# Fitting a helical minibinder to a bacterial PIN domain protein

This site on a bacterial PIN domain protein mixes exposed aromatic and aliphatic side chains with charged ones. A binder has to cover an uneven nonpolar surface while leaving the nearby polar groups with partners or with access to water.

Target sequence: MKLLLDTHAFMWLDSSSAKLSPTAKQAIGDPANEVWFSTASIWEIQIKLAIGKLQLQEPLAQIIAKQKSNQLSELAIRSEHVIGLAGLPLVHRDPFDRMLIAPAVVEGYTLVTADATFSQYPVKLLW

Starting minibinder, 86 residues: MSLEERIRELVEKRRRVLAASSSEEAERRASEISIEIVVAIYLLFYRGTGGVIPRDLALEMAMEFLESEGYEYSEEEVEELARKYQ

A model of the two together, with the target as the first chain:
């Protein structure tokens, strides 16, 4: 499977948090699966750091480098993803969530997320 | 001064405002600085994608983010800030 982590799942994986479900941990650890995170999640983290809504124990650049060394791939935002936004229902007000859904729909990722509201979109979910 | 340097200055300014006081005035000033930070970061993202995210879409996303986080802003404020960072 191609797994795309949402922002919370990415952060919980990095911090080895118990909030990451056993099912998600098992899927992420399975070598048959590709594990991806989006540049959109990195933007969300940067903004929240800048406005004081998030704190990190280490610099974000180090977290990214560590996850890439652990075989996680970064999904860049492409024109197809931006075009795909126009076709999505306005269920979420959070623009970053929509930037995750578009590539999942277009490129067939399974979203790794604890947020049940994603079930309103035509995407596979894992938690 | 680069947009990145300006963002760092705004972050530090916001920190100093909040460190100096917990008043409603300080919170309002910090909120105004946060709005400018958000607009600047979305413009930095627009530039960093080489135009994959159109500028107008980046600003719409910034406004959606501000609204979802409960900030009080006007579209005119966002457009004025965006012109500042052309």
């Amino acid at each position: 499977m191609k797994l795309l982590l949402d922002t919370h799942a990415f952060m919980w994986l990095d911090s080895s948090s118990a909030k990451l479900s056993p099912t998600a941990k098992q899927a992420i650890g399975d070598p048959a699966n590709e594990v991806w995170f989006s540049t959109a999640s990195i933007w969300e983290i940067q903004i929240k750091l800048a406005i004081g809504k998030l704190q990190l124990q280490e610099p974000l650049a180090q977290i990214i480098a560590k996850q890439k060394s652990n075989q996680l791939s970064e999904l860049a935002i492409r024109s197809e993803h931006v075009i795909g936004l126009a076709g999505l229902p306005l269920v979420h007000r959070d623009p970053f969530d929509r930037m995750l859904i578009a590539p999942a729909v277009v490129e067939g990722y399974t979203l790794v997320t604890a947020d049940a509201t994603f079930s309103q979109y035509p995407v596979k979910l894992l938690w | 001064m680069s947009l990145e340097e300006r963002i760092r200055e705004l972050v530090e300014k916001r920190r100093r405002v909040l460190a100096a006081s917990s008043s409603e005035e300080a919170e309002r000033r910090a909120s105004e600085i946060s709005i400018e930070i958000v607009v600047a970061i979305y413009l930095l993202f627009y530039r960093g994608t080489g135009g994959v995210i159109p500028r107008d879409l980046a600003l719409e996303m910034a406004m959606e983010f501000l609204e979802s986080e409960g900030y009080e802003y006007s579209e005119e404020e966002v457009e004025e800030l965006a012109r500042k960072y052309q």

All structures and outcomes here came from computed models of the complex, and none was measured.

Initially, binder helix 1 lay against target A50 and I51, and helix 2 covered target W43, I47 and I51. The following loop met target I77 to S79, while helix 3 reached target P95, F96 and M99 and formed salt bridges with target R98 and K53. Each mutant was made from the best design so far, called the reference, and compared with it. Mutations always refer to the binder.

## F45L and S68N

Predicted affinity rose with F45L and S68N, and this mutant became the reference. In helix 2, leucine kept the phenylalanine's contacts with target W43 and I47 and added F96. In helix 3, asparagine hydrogen-bonded to the backbone of target R93, where serine had lacked a steady partner. Either mutation, or both, could account for the gain.

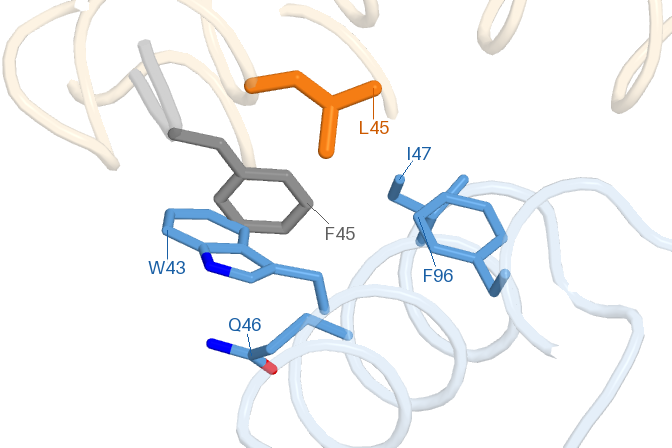
F45L near target W43, I47 and F96, with the old side chain gray, the new one orange and target residues blue. Here and below, any dashes link polar atoms that lie close in one sampled model; a bond that most other predictions lack is treated as absent in the text.

## M61W

M61W was computed to be unfavorable and was dropped. The helix 3 methionine had rested on target P95 and F96. Tryptophan instead met target L85, P95 and M99, and the binder shifted, suggesting that a rigid ring fitted less easily than a flexible chain.

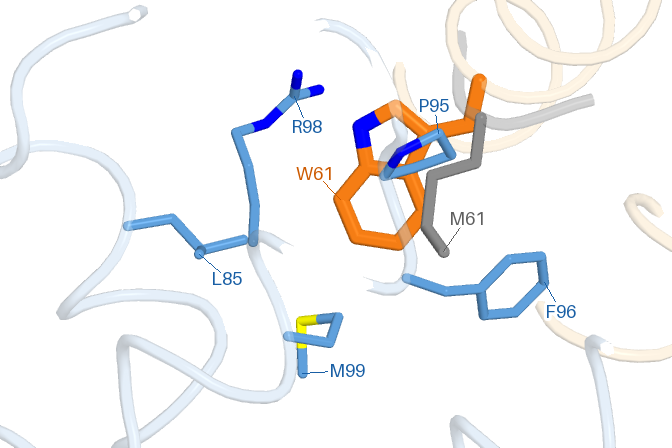
M61W among target L85, P95, F96 and M99.

## V52L

V52L was expected to reduce affinity, so valine stayed. The longer loop residue kept target I77 and R78 and reached S79, but neighboring binder I53 lost target I77. The extra reach may have disturbed the loop's fit.

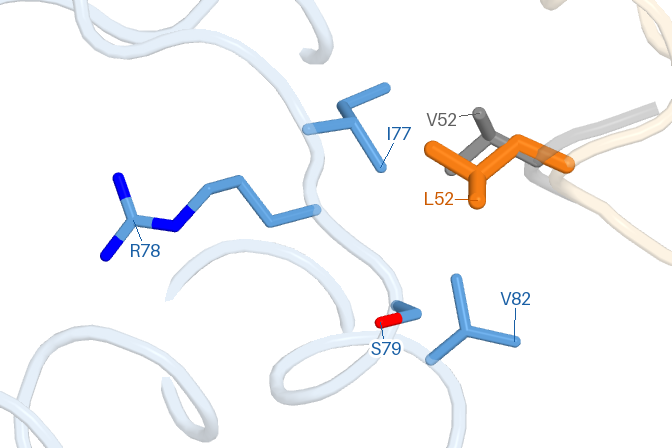
V52L beside target I77, R78 and S79.

## T49F and F65N

Predicted affinity fell sharply with T49F and F65N, and neither was kept. Binder F65 had covered target I47, K48, I51 and F96, whereas asparagine only grazed the surface. Binder position 49 exchanged target W43 for I77, and the binder moved. Losing the broad nonpolar face at 65 was a plausible cause, although the mutations were not separated.

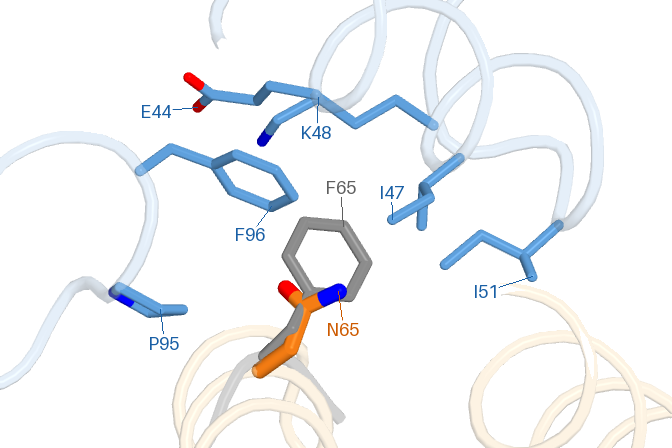
F65N near target I47, K48, I51 and F96.

## T49S

T49S was predicted to stabilize the complex and was carried forward. Serine, in helix 2, still touched target W43. Binder I53 now joined it there, while binder L45 lost target I47. Removing threonine's methyl group may have let the loop settle against the tryptophan.

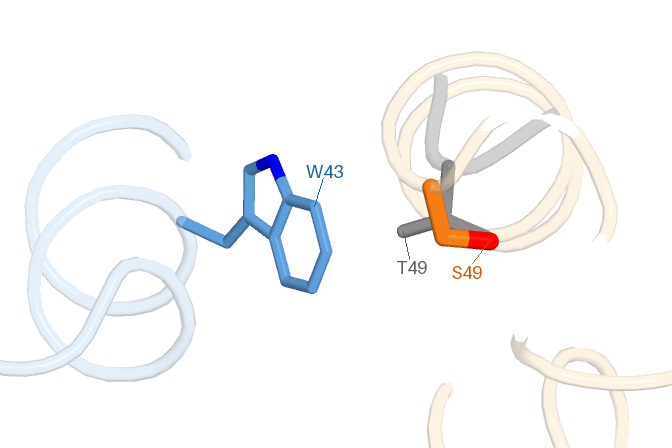
T49S beside target W43.

## R8A and M61F

The predicted effect of R8A with M61F was strongly negative, and the reference stood. Alanine gave up arginine's faint contact with target A50. Phenylalanine retained target P95 and M99 but traded F96 for L85, and binder L45 also lost target F96. The resemblance to M61W cast suspicion on the ring, though this pair alone could not establish that.

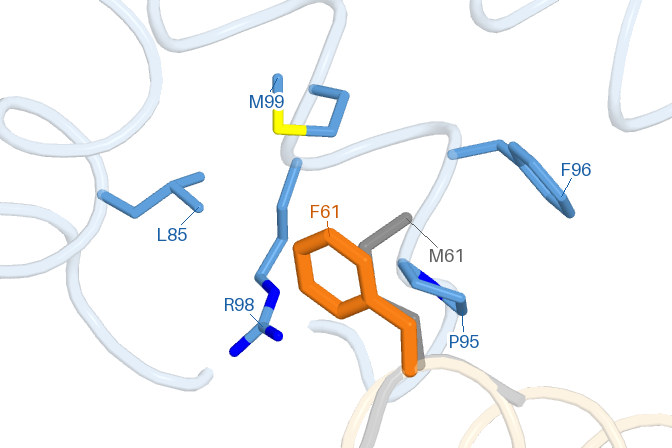
M61F among target L85, P95, F96 and M99.

## V52L and E64L

Together, V52L and E64L were predicted to destabilize the complex and were discarded. Binder L52 exchanged target I77 for S79. In helix 3, L64 touched target R93 and P95 but could not replace glutamate's salt bridge to R98. Because V52L was already unfavorable alone, the cost of losing that bridge remained unclear.

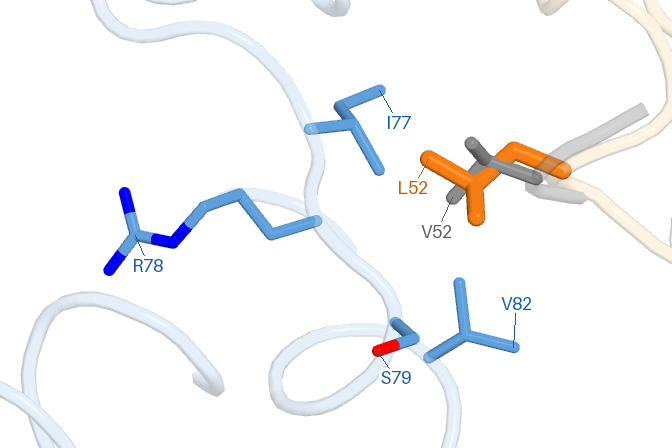
V52L near target I77, R78, S79 and V82.

## M61V and F65G

M61V with F65G was computed to be highly unfavorable and was not retained. Valine held target P95 and F96 and swapped M99 for W43, while glycine left only traces of the phenylalanine's contacts. The binder shifted, bringing its E64 near the like-charged target D94. Lost packing, charge repulsion and glycine's low helix propensity may all have contributed.

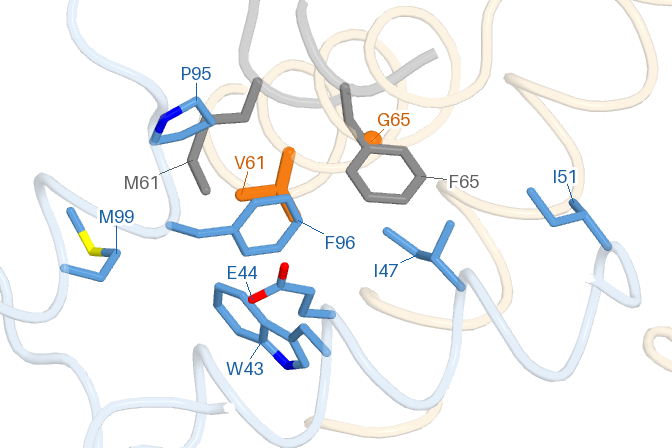
M61V and F65G near target W43, I47, P95 and F96.

## V11S

V11S was expected to reduce affinity greatly, so valine remained in helix 1. It had lain against target I51, whereas serine hydrogen-bonded to the backbone of target A50. Binder I7, L45 and S49 lost target A50, F96 and W43, respectively. This wider rearrangement may have mattered more than the side chain itself.

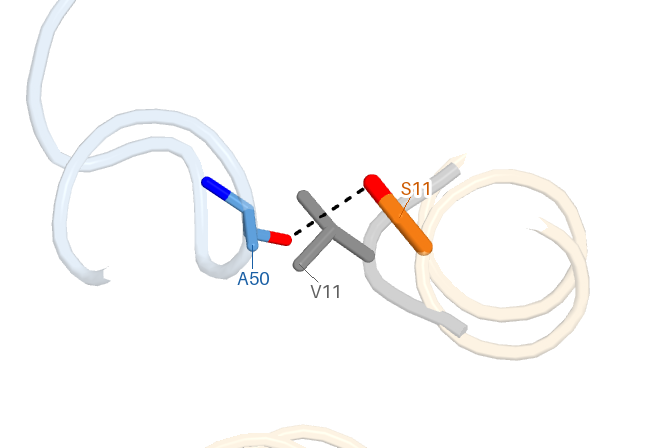
V11S near target A50, with the old binder laid onto the new pose.

## M61F

With M61F alone, predicted affinity fell steeply, and methionine was retained. The ring kept target P95 and M99 but lost F96, as did binder L45, and the binder moved. A large penalty therefore did not require R8A, supporting the inference that rings fitted poorly here.

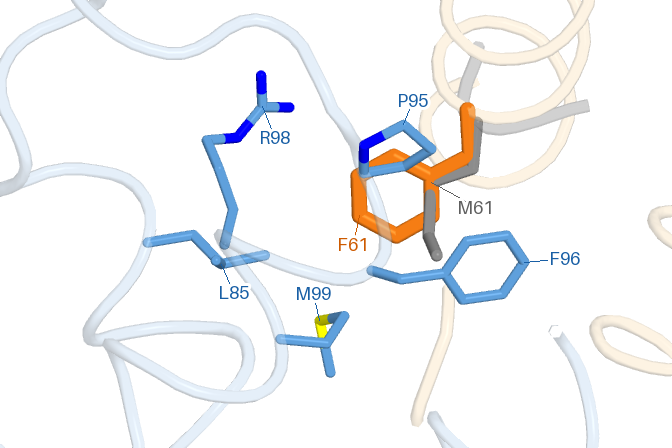
M61F beside target P95, F96 and M99.

## S49T and E64S

S49T and E64S had a strongly negative predicted effect and were set aside. Restoring threonine preserved its contact with target W43, but binder I53 lost its own. Binder S64 still touched target P95 without bridging to R98. Undoing an earlier gain and removing a charge pair probably both contributed.

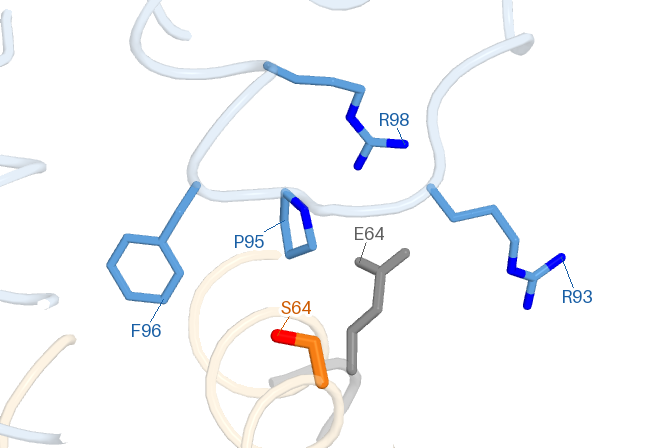
E64S near target P95 and R98.

## Y71F

Y71F left predicted affinity about the same and was not adopted. The loop tyrosine had only brushed target I51, and phenylalanine made no lasting contact. The salt bridge from binder E69 to target K53 also disappeared, at little apparent cost.

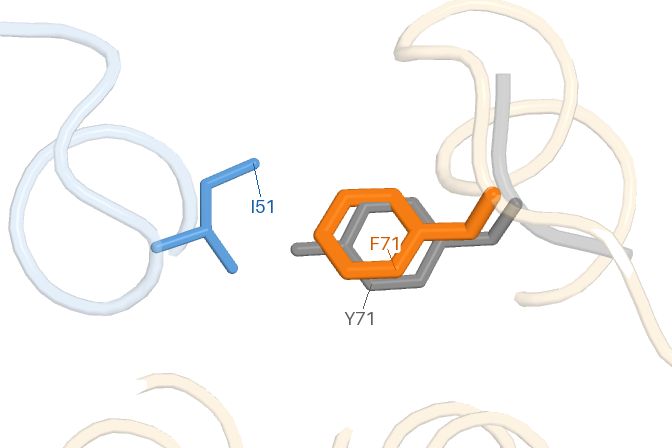
Y71F near target I51.

## E4R

E4R was computed to be unfavorable, and glutamate stayed in helix 1. Arginine still lay against target Q46 but no longer hydrogen-bonded to it, and binder L44 lost target W43. Arginine's length or positive charge may have suited this spot poorly.

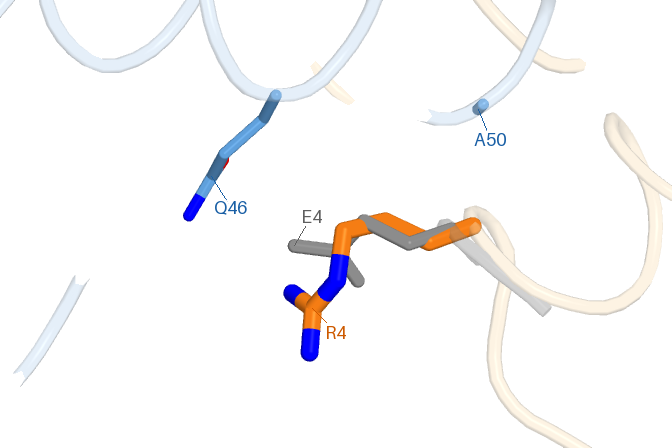
E4R beside target Q46 and A50.

## N68Y

N68Y was predicted to destabilize the complex markedly and was rejected. Tyrosine leaned on target R93 and D94, giving up asparagine's hydrogen bond to the R93 backbone. Helix 1 contacts rearranged, and binder L45 lost target F96. This target loop appeared to prefer a compact polar partner over a bulky ring.

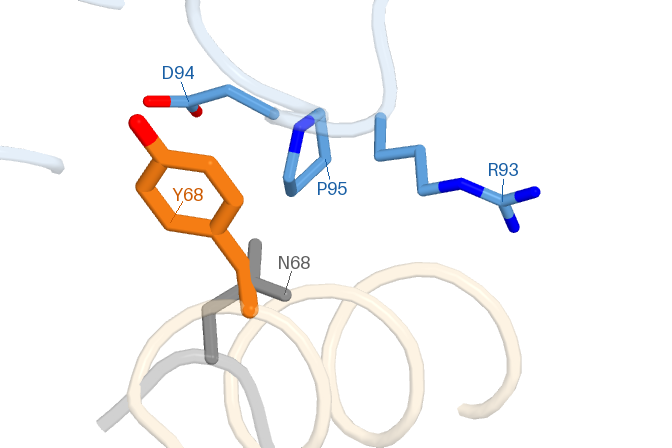
N68Y beside target R93, D94 and P95.

## L44I

L44I was expected to enhance affinity and entered the reference. Leucine had touched target W43 and I47 from helix 2, whereas isoleucine touched only W43. The contacts did not explain the improvement.

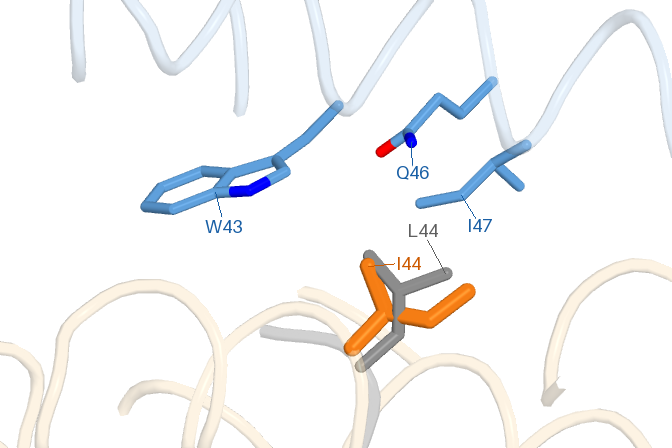
L44I near target W43, Q46 and I47.

## V11S on the I44 background

This time V11S left predicted affinity essentially unchanged, and valine was kept. Serine stayed against target I51, and although binder E69 lost that residue, the earlier rearrangement did not recur. A mutation's computed effect can thus depend on the surrounding sequence.

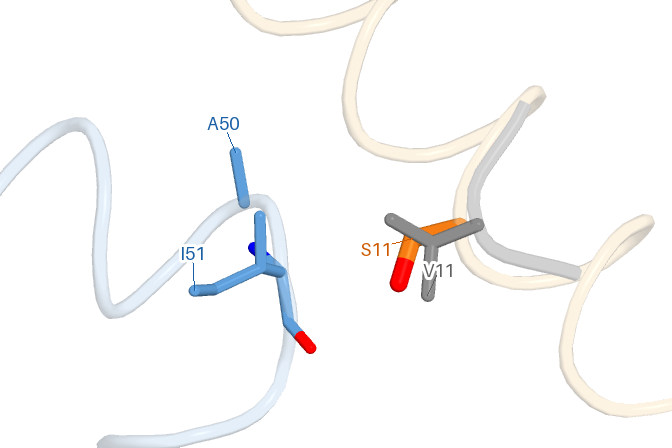
V11S beside target A50 and I51.

## Y71F on the I44 background

Y71F was again computed to be roughly neutral, leaving the reference in place. Both rings merely skimmed target I51, so the hydroxyl seemed to contribute little.

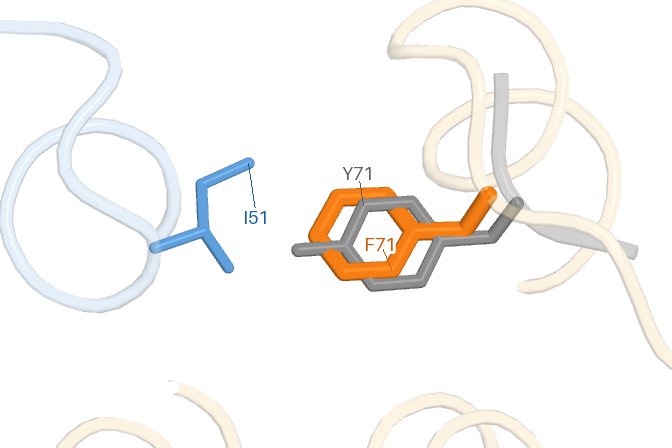
Y71F beside target I51.

## E4L and E69M

The predicted effect of E4L with E69M was negligible, and neither was carried forward. Leucine stayed against target Q46 without the hydrogen bond. Methionine stayed against target K53 but lost the salt bridge and the contact with target I51. These polar interactions looked dispensable, although opposing effects could have cancelled.

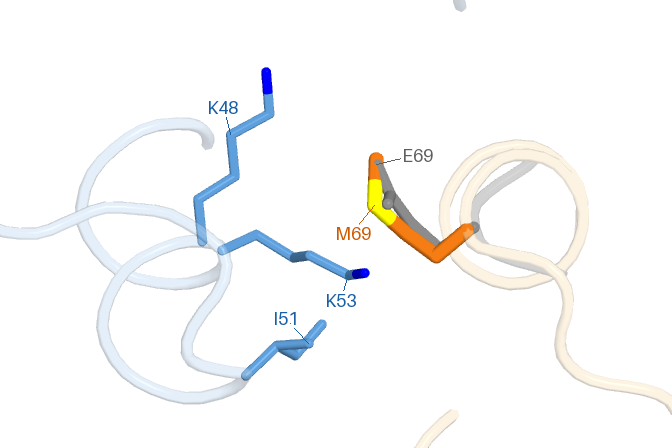
E69M near target K48, I51 and K53.

## E4Q

Predicted affinity held steady with E4Q, so the reference was unchanged. Glutamine hydrogen-bonded to the backbone of target Q46 and added a contact with target A50. A negative charge was apparently unnecessary here.

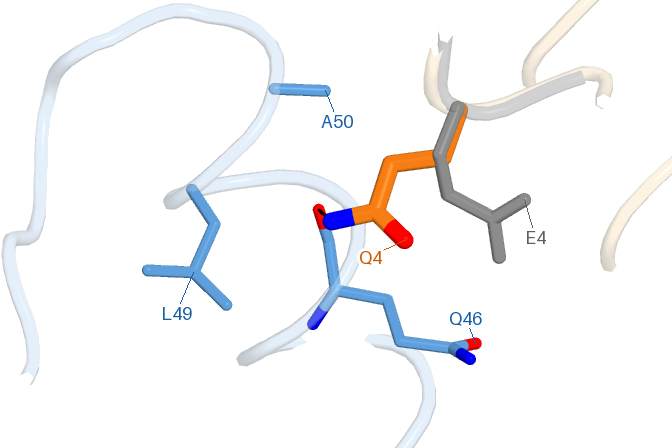
E4Q near target Q46, L49 and A50.

## The resulting design

The best design carried L44I, F45L, T49S and S68N, and its predicted affinity was far above that of the start.

Final sequence: MSLEERIRELVEKRRRVLAASSSEEAERRASEISIEIVVAIYLILYRGSGGVIPRDLALEMAMEFLENEGYEYSEEEVEELARKYQ

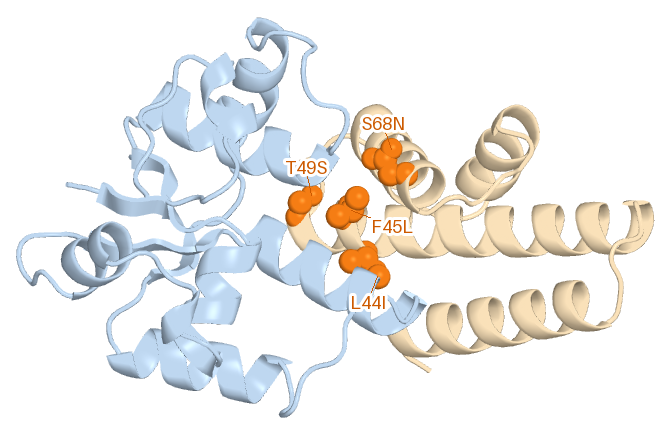
The final complex, with the target pale blue, the binder pale orange and side chains that differ from the start as orange spheres.

## What this target wants from a binder

The predictions favored modestly sized side chains around target W43: isoleucine at binder position 44, serine at 49 and leucine at 45, the last tested only alongside S68N. In the binder loop, valine was preferred to leucine at 52, beside I53, which spanned target W43, I77 and M99.

On helix 3, the models favored flexible M61 against target P95 and M99, and compact N68 bonded to the target R93 backbone. They also supported keeping aromatic F65 over target I47, I51 and F96, and acidic E64 opposite target R98, although both were changed only in double mutants.

The predictions argued against aromatic rings at binder position 61, tyrosine at 68 and arginine at 4. Valine was the safer choice at 11, while positions 69 and 71, and uncharged replacements at 4, appeared more forgiving.